Designing a minibinder against bacterial ribosomal protein bS20

A helical surface crowded with lysine and arginine poses an awkward chemical problem. These side chains are flexible and well hydrated at their charged tips, yet their stems are hydrocarbon, and a partner has to accommodate both properties. The site on bS20, a protein of the bacterial small ribosomal subunit, was such a surface, with a tryptophan and a few aliphatic residues set among the charges.

Target sequence: MANKKSAIKAIKQSKKRRLRNKSTESRIKTFRKKVWLAIENGDKEAAEKNLFITIKEMDKAVSKGIWNRNEAARKKSRLMKRFNSKFLLGEESKNSTQQIEA

Starting minibinder, 85 residues: MKFLRSLAREARSVPEILDVVESFFDYLELFYVPGGPDEEEIKALAAEMRRILLAKYRARGGKPKSPREERAIRRGLRRLKEAAQ

Structure prediction before any mutation:
């Protein structure tokens, strides 16, 4: 009798965790998409805004045990590197090589 | 997709090459839908990125520095080949 009640409780808790995890993952995916699209469009302000939100949501997911900490760290690092590659390094190079315009 | 091509062309070191492979799969996770409108373009991107990154790896002098580096590169390039199919 006790084993059946424990098993039923475990099933209910597992289902609740799965629904919450799916919602959290979907939300993070939405913001990650927004960062990628802003980078593609060259919209630095939108990319920076959505990058900040994405990092915050990923940190929350790790805190809740939804995501592996090391996987989240790798994804954050890559996303930040992609942002910096698009918006920061190129601008420094352009200033150094400015030419007379025709 | 233009951004990923640019990353592949700029990669120089083995860590950079591997990071670009992982960036492609981040993009795939976000945007790939089986049978979706961009499926063929994403497959073409995977094939193109594999070509570029393999050429970059070979241009470094061609030999892996360790068995682990060799396995990582071979695995990454195989993942791109499979994604192109």
């Amino acid at each position: 009798m006790a084993n059946k009640k424990s098993a039923i409780k475990a099933i209910k808790q597992s289902k609740k965790r799965r629904l919450r995890n799916k919602s959290t993952e979907s939300r993070i995916k939405t913001f990650r998409k927004k960062v990628w699209l802003a980078i593609e469009n060259g919209d630095k302000e939108a990319a920076e805004k959505n990058l900040f939100i994405t990092i915050k949501e990923m940190d929350k997911a790790v805190s809740k045990g939804i995501w592996n900490r090391n996987e989240a760290a790798r994804k954050k690092s890559r996303l930040m590197k992609r942002f910096n590659s698009k918006f920061l390094l190129g601008e420094e190079s352009k200033n150094s090589t400015q030419q007379i315009e025709a | 997709m233009k951004f990923l091509r640019s990353l592949a062309r700029e990669a120089r070191s083995v860590p950079e090459i591997l990071d670009v492979v992982e960036s492609f799969f981040d993009y795939l996770e976000l945007f790939y839908v089986p049978g979706g409108p961009d499926e063929e373009e994403i497959k073409a991107l995977a094939a193109e990125m594999r070509r570029i990154l393999l050429a970059k790896y070979r241009a470094r002098g061609g030999k892996p520095k360790s068995p682990r580096e060799e396995r990582a590169i071979r695995r990454g390039l195989r993942r791109l080949k499979e994604a192109a199919q």

In the starting model, the binder's first helix laid Phe3 and Leu4 against target Trp36, and Leu7 against target Arg82. Its second helix presented Asp19, Glu22, Asp26 and Glu29 to basic residues of the target, with Tyr27, Leu30 and Phe31 on or around the tryptophan. Each trial mutated the best design so far, called the baseline. All structures and outcomes came from computational assessment of the interface, and none was measured in an experiment.

Trial 1. Phe3Leu in the first helix and Ile17Met in the second together made predicted binding much stronger. Phe3 had rested against target Trp36, Ile39, Arg82 and Lys86, whereas the smaller leucine only grazed Ile39, Glu40, Arg82 and Lys86. New packing appeared between binder Leu7 and target Ser85, and between binder Ser23 and target Arg82, so removing the ring may have let the helices settle better. Position 17 made no lasting target contact in either form, but neither mutation was tested alone. Both were carried forward.

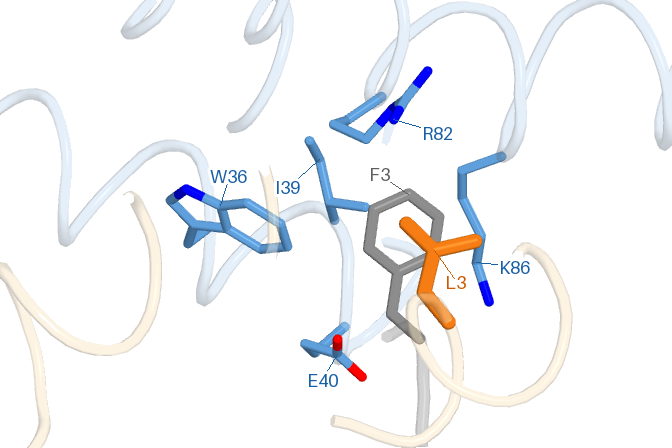
Phe3Leu beside target Trp36, Ile39, Glu40, Arg82 and Lys86, with the old side chain gray, the new one orange and target residues blue. Here and below, any dashes link polar atoms that lie close in one sampled model; the discussion ignores those that don't recur across predictions.

Trial 2. With Asp26Tyr, computed binding went down sharply. The aspartate, in the second helix, had formed salt bridges with target Lys75 and Arg78, and the mutant could not be placed reliably on the target. A bulky, neutral ring was probably a poor substitute for a compact carboxylate between these positive charges.

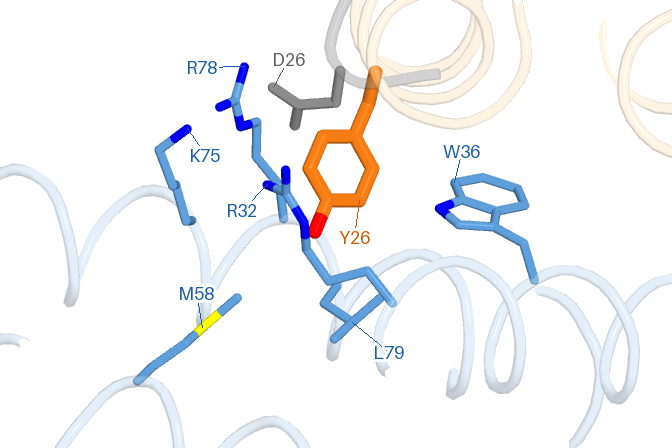
Asp26Tyr among target residues including Arg32, Trp36, Lys75 and Arg78.

Trial 3. Glu29Lys, about a turn further along, ranked far lower than the baseline. Glutamate had paired with target Arg32 and Lys75, and with lysine the binding arrangement became uncertain. Reversing the charge presumably replaced attraction with repulsion.

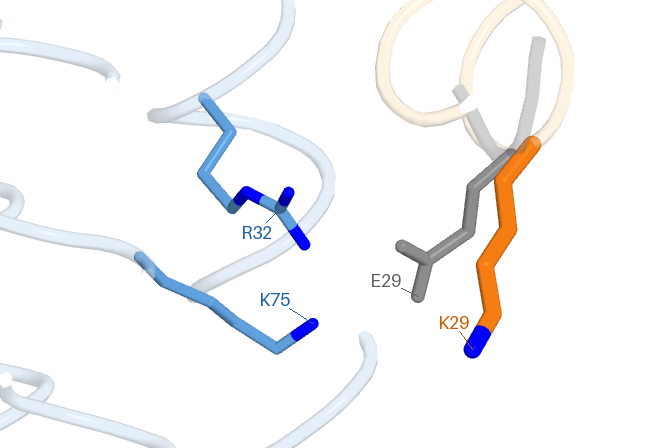
Glu29Lys with target Arg32 and Lys75.

Trial 4. Leu30Ala, also in the second helix, was predicted to be very harmful. Leucine had nestled against target Lys29, Arg32, Lys33 and Trp36, while alanine only brushed the basic members of that group. A new backbone hydrogen bond between binder Asp26 and target Arg32 did not compensate. The stems of lysine and arginine offer a hydrophobic surface, and a methyl group was probably too short to cover it.

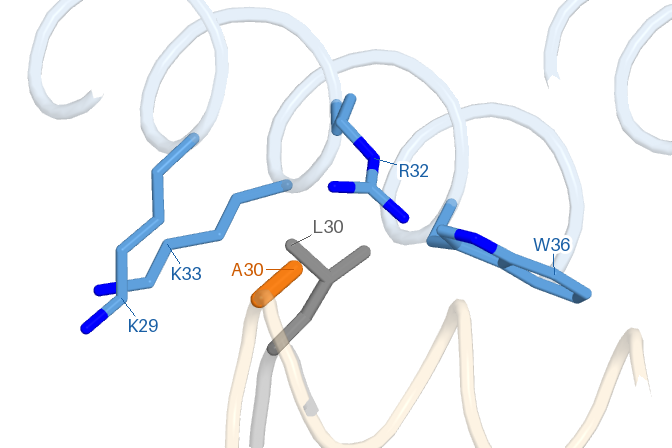
Leu30Ala with target Lys29, Arg32, Lys33 and Trp36.

Trial 5. The Leu30Trp mutant was expected to be a far weaker binder. Leucine's packing against the target's basic side chains and Trp36 gave way to a complex with no dependable geometry. Hydrophobic character alone seemed insufficient, perhaps because the broad, rigid indole needed more room than this spot offered.

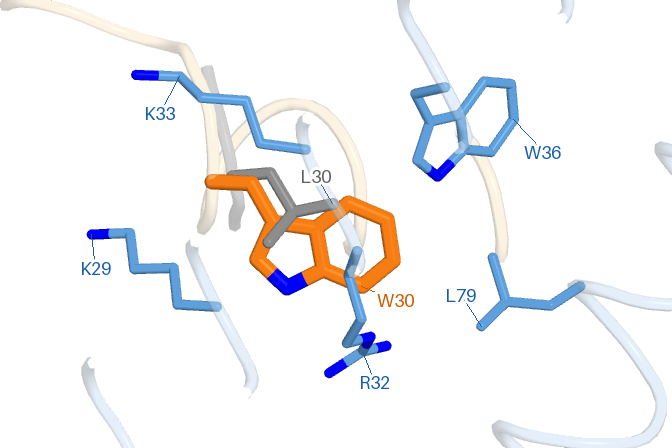
Leu30Trp amid target Lys29, Arg32, Lys33, Trp36 and Leu79.

Trial 6. Predicted binding was much weaker after Ser23Glu in the second helix. Serine had lain against target Arg82, and glutamate formed a salt bridge with that same residue. However, binder Asp19 lost its bridge to target Lys81, Leu7 left target Ser85, and Leu30 left target Trp36. Accommodating the longer side chain may have shifted the binder, so that an attractive charge pair cost more elsewhere than it gained locally.

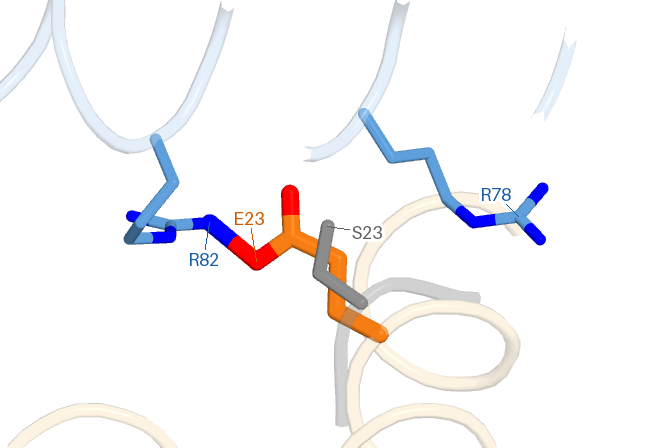
Ser23Glu beside target Arg78 and Arg82.

Trial 7. Leu30Pro sent computed binding steeply down. No trustworthy model of the complex emerged, so the explanation rested on general chemistry. Proline lacks the amide hydrogen needed for helical hydrogen bonding, and it probably distorted the second helix while also removing leucine's reach toward target Lys29, Arg32 and Lys33.

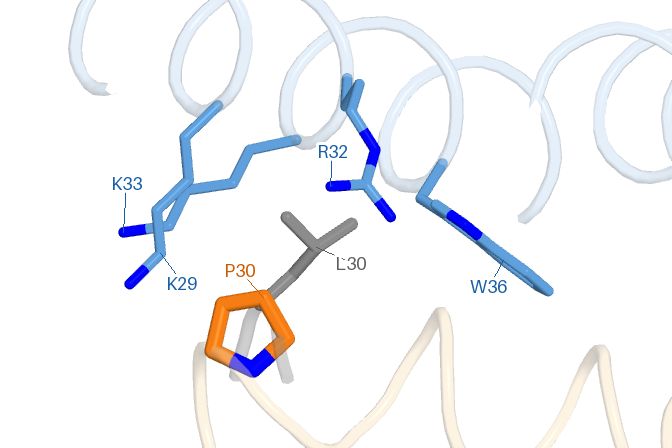
Leu30Pro, overlaid on the earlier design's pose, with target Lys29, Arg32, Lys33 and Trp36.

Trial 8. The combination of Glu22Lys and Leu30Tyr ranked far lower, and its position on the target was unresolved. Glu22 had leaned on target Arg78, where a lysine would bring like charges together. Tyrosine, like tryptophan before it, may have been too large for leucine's place. Either mutation, or both, could have been responsible.

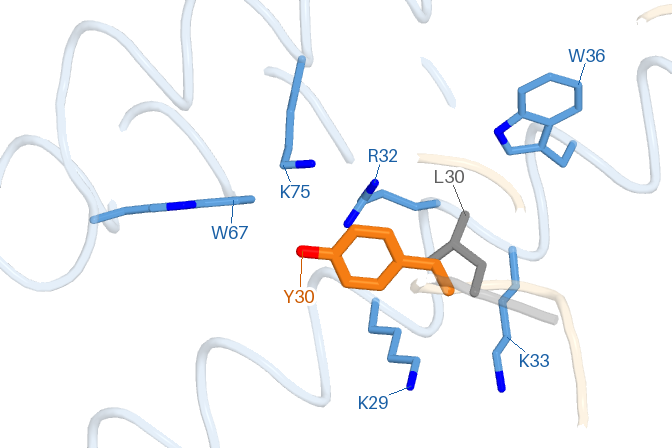
Leu30Tyr, overlaid on the earlier design's pose, with target Lys29, Arg32, Lys33, Trp36, Trp67 and Lys75.

Trial 9. Leu28Ala was predicted to be helpful. Although position 28 belonged to the second helix, neither side chain made a persistent contact with the target, and the only contact change was that binder Leu30 no longer lay against target Trp36. The contacts did not explain the gain, though altered packing within the binder was one possibility. Ala28 joined Leu3 and Met17 in the baseline.

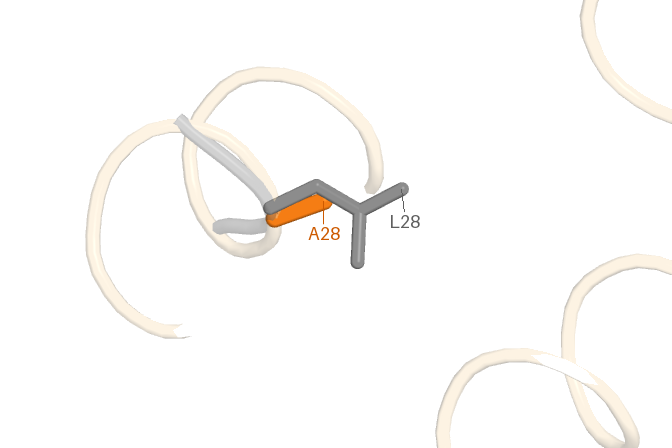
Leu28Ala, with no target residue near enough to be drawn.

Trial 10. Glu40Ala in the binder's third helix, together with Lys65Leu in a loop, made predicted binding much weaker. Neither position engaged the target steadily before or after, so the contacts offered no explanation. Replacing charged residues with nonpolar ones might have affected the binder's own fold, but the roles of the two mutations could not be separated.

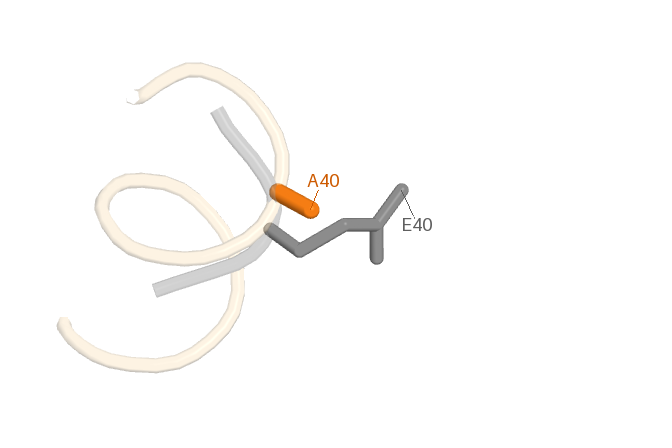
Binder mutation Glu40Ala, with no target residue within drawing range.

Trial 11. Computed binding went far down with Leu4Gly in the first helix. Leucine had covered part of target Trp36, a contact that glycine could not maintain. Binder Leu3 now met the tryptophan but gave up target Ser85 and Lys86, and Leu30 gained a backbone hydrogen bond to target Lys33. This rearrangement apparently could not replace the lost packing, and glycine may also have loosened the helix.

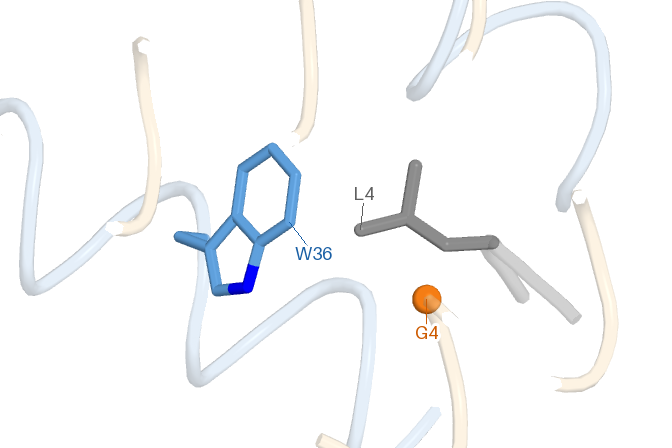
Leu4Gly next to target Trp36.

Trial 12. Glu22Gln was predicted to be harmless, ranking about level with the baseline. Glutamine lay against target Arg78 just as glutamate had. Because the original contact was packing rather than a salt bridge, a neutral side chain of similar shape could plausibly do the same job. With no clear gain, the baseline kept Glu22.

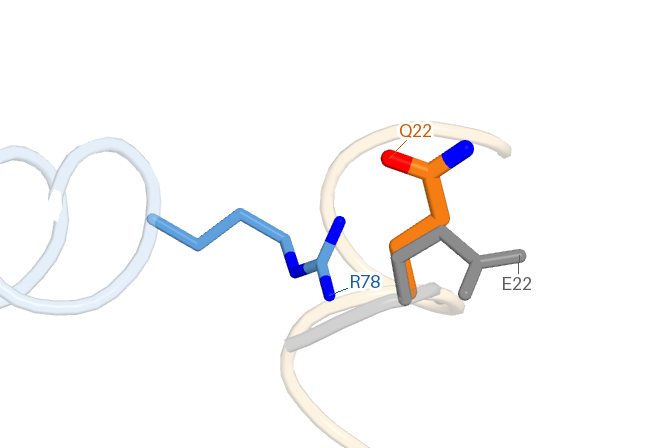
Glu22Gln alongside target Arg78.

Trial 13. Glu29Pro gave a design expected to bind far more weakly. The carboxylate that had bridged target Arg32 and Lys75 was gone, and the mutant had no reliable placement. Proline may have bent the helix as well, but the similar result with lysine suggested that the negative charge itself mattered here.

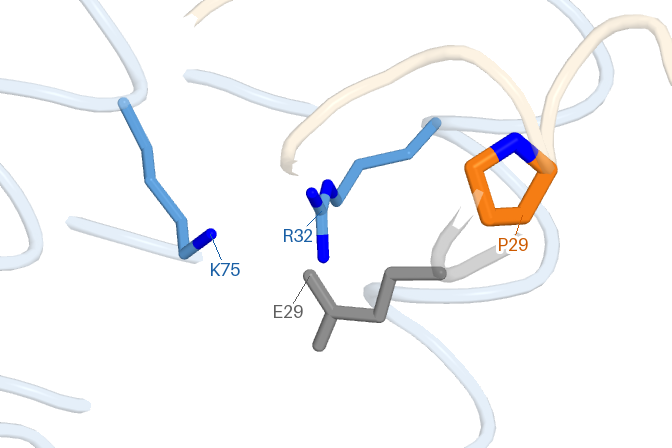
Glu29Pro, superimposed on the earlier design's pose, with target Arg32 and Lys75.

Trial 14. Glu10Asn in the first helix and Arg50Val in the third were jointly predicted to be very harmful. Neither position held a stable target contact in either design, yet the interface changed. Binder Leu3 lost target Ser85 and Lys86, and Asp19 lost its salt bridge to target Arg82, although Asp26 gained one to target Arg32. An indirect effect on the arrangement of the helices was plausible, but it could not be assigned to either mutation.

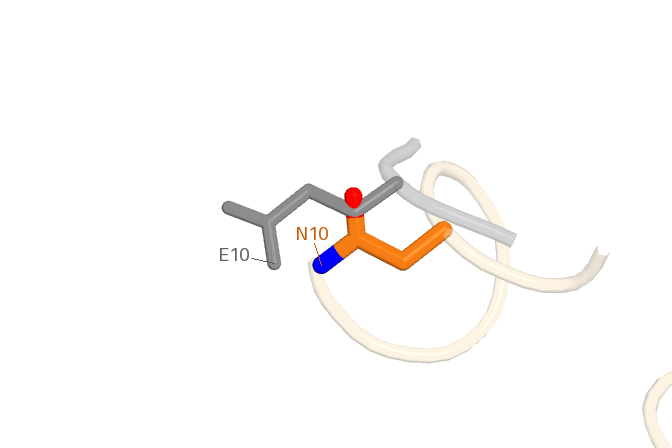
Glu10Asn, with no target residue close enough to show.

Trial 15. Asp19Gly ranked far lower than the baseline. From the second helix, aspartate had formed salt bridges with target Lys81 and Arg82, whereas glycine made only a glancing contact with Arg78. The loss of charge pairing was the likeliest cause, perhaps compounded by glycine's low preference for helices.

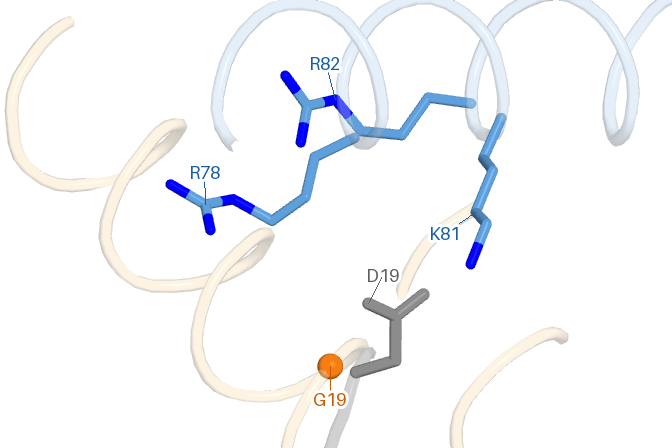
Asp19Gly with target Arg78, Lys81 and Arg82.

Trial 16. Phe31Asn weakened predicted binding. The phenyl ring had extended from the second helix across target Lys33, Trp36 and Leu37, and asparagine kept no consistent contact there. A short, polar amide was probably ill suited to a patch built from a lysine stem, an indole and a leucine.

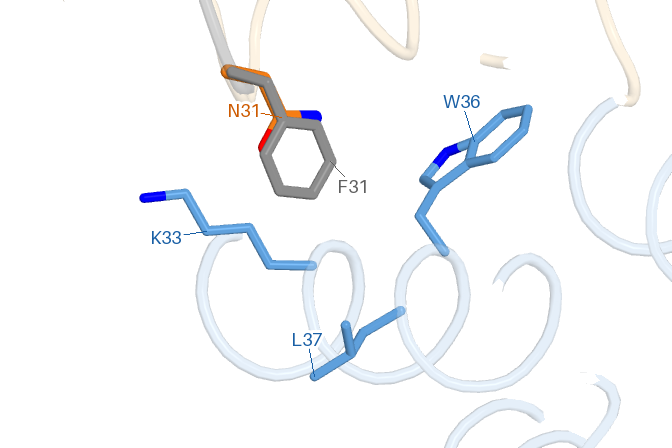
Phe31Asn facing target Lys33, Trp36 and Leu37.

Trial 17. Ala28Leu, which restored the original residue, and Leu30Val together left computed binding about unchanged. Position 28 still had no steady partner on the target, and valine preserved the packing against target Lys29, Arg32 and Lys33. Binder Asp26 gained a backbone hydrogen bond to target Arg32, while Leu3 lost target Ser85. A branched aliphatic side chain of moderate size thus appeared to suit position 30, although valine was never tested alongside Ala28. The baseline kept Ala28 and Leu30.

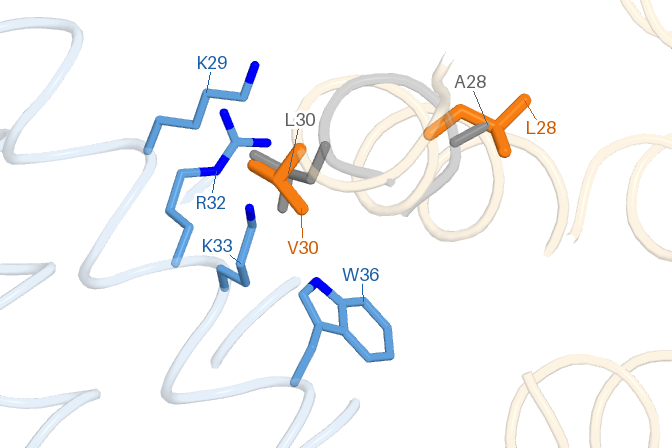
Leu30Val and Ala28Leu, shown with target Lys29, Arg32, Lys33 and Trp36.

Trial 18. With Phe31Asp, the design was expected to be a weaker binder. Aspartate traded the ring's packing on target Lys33, Trp36 and Leu37 for a salt bridge to target Lys29. Backbone hydrogen bonds also appeared from binder Asp26 to target Arg32 and from binder Tyr32 to target Lys33. Taken with the asparagine result, this suggested that covering the nonpolar patch was worth more than the new polar contacts.

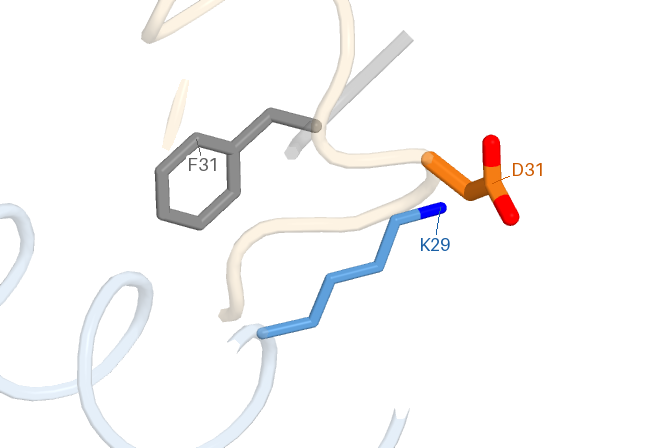
Phe31Asp with target Lys29, the old binder overlaid on the new pose.

Trial 19. Leu7Met, in the first helix, brought computed binding down by a large margin. Leucine had touched target Arg82 and Ser85, and methionine retained only Arg82. Binder Leu3 also lost its packing against both of those residues, although Leu30 regained target Trp36. The branched leucine may have supported this corner of the interface in a way that a flexible, unbranched chain could not. The baseline kept Leu7.

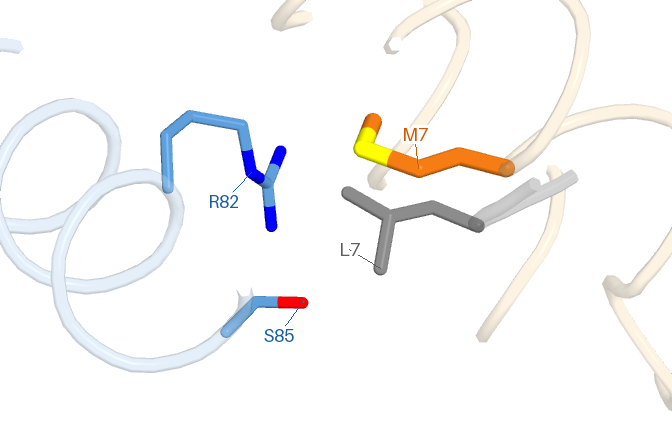
Leu7Met near target Arg82 and Ser85.

The best design overall was the one from trial 9, carrying Phe3Leu, Ile17Met and Leu28Ala. It ranked far higher than the starting design, and its interface was predicted with confidence.

Final sequence: MKLLRSLAREARSVPEMLDVVESFFDYAELFYVPGGPDEEEIKALAAEMRRILLAKYRARGGKPKSPREERAIRRGLRRLKEAAQ

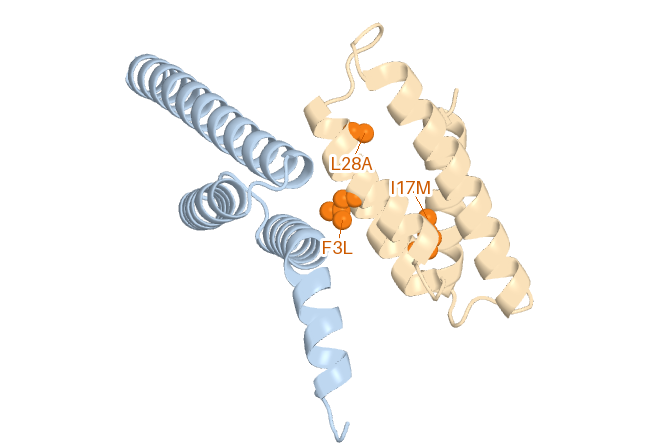
The whole final complex, with the target pale blue, the binder pale orange and the side chains that differ from the start as orange spheres.

Against this target, the predictions favored a second helix with well-placed acidic side chains: Asp19 opposite target Lys81 and Arg82, Asp26 opposite Lys75 and Arg78, and Glu29 opposite Arg32 and Lys75. Negative charge was not rewarded everywhere. Binder position 22 accepted neutral glutamine, and position 23 fared much better with a small serine, hydrogen bonded to target Arg82 in the final model, than with glutamate.

The predictions also favored nonpolar side chains of particular shapes around those charges. Binder Leu4, Phe31 and the untested Tyr27 covered target Trp36, while leucine or valine at position 30 fitted against target Lys29, Arg32 and Lys33. Binder Leu3 and Leu7 lay along target Arg82 and Ser85, though the evidence for Leu3 came only in combination with Met17. The changes to avoid, by these predictions, were removing or reversing the bridging charges, putting proline or glycine at helical contact positions, making position 30 tiny or aromatic, making position 31 polar, and exchanging Leu7 for methionine. Positions without target contacts deserved care too, since alanine was favored at 28 while paired mutations elsewhere greatly weakened predicted binding.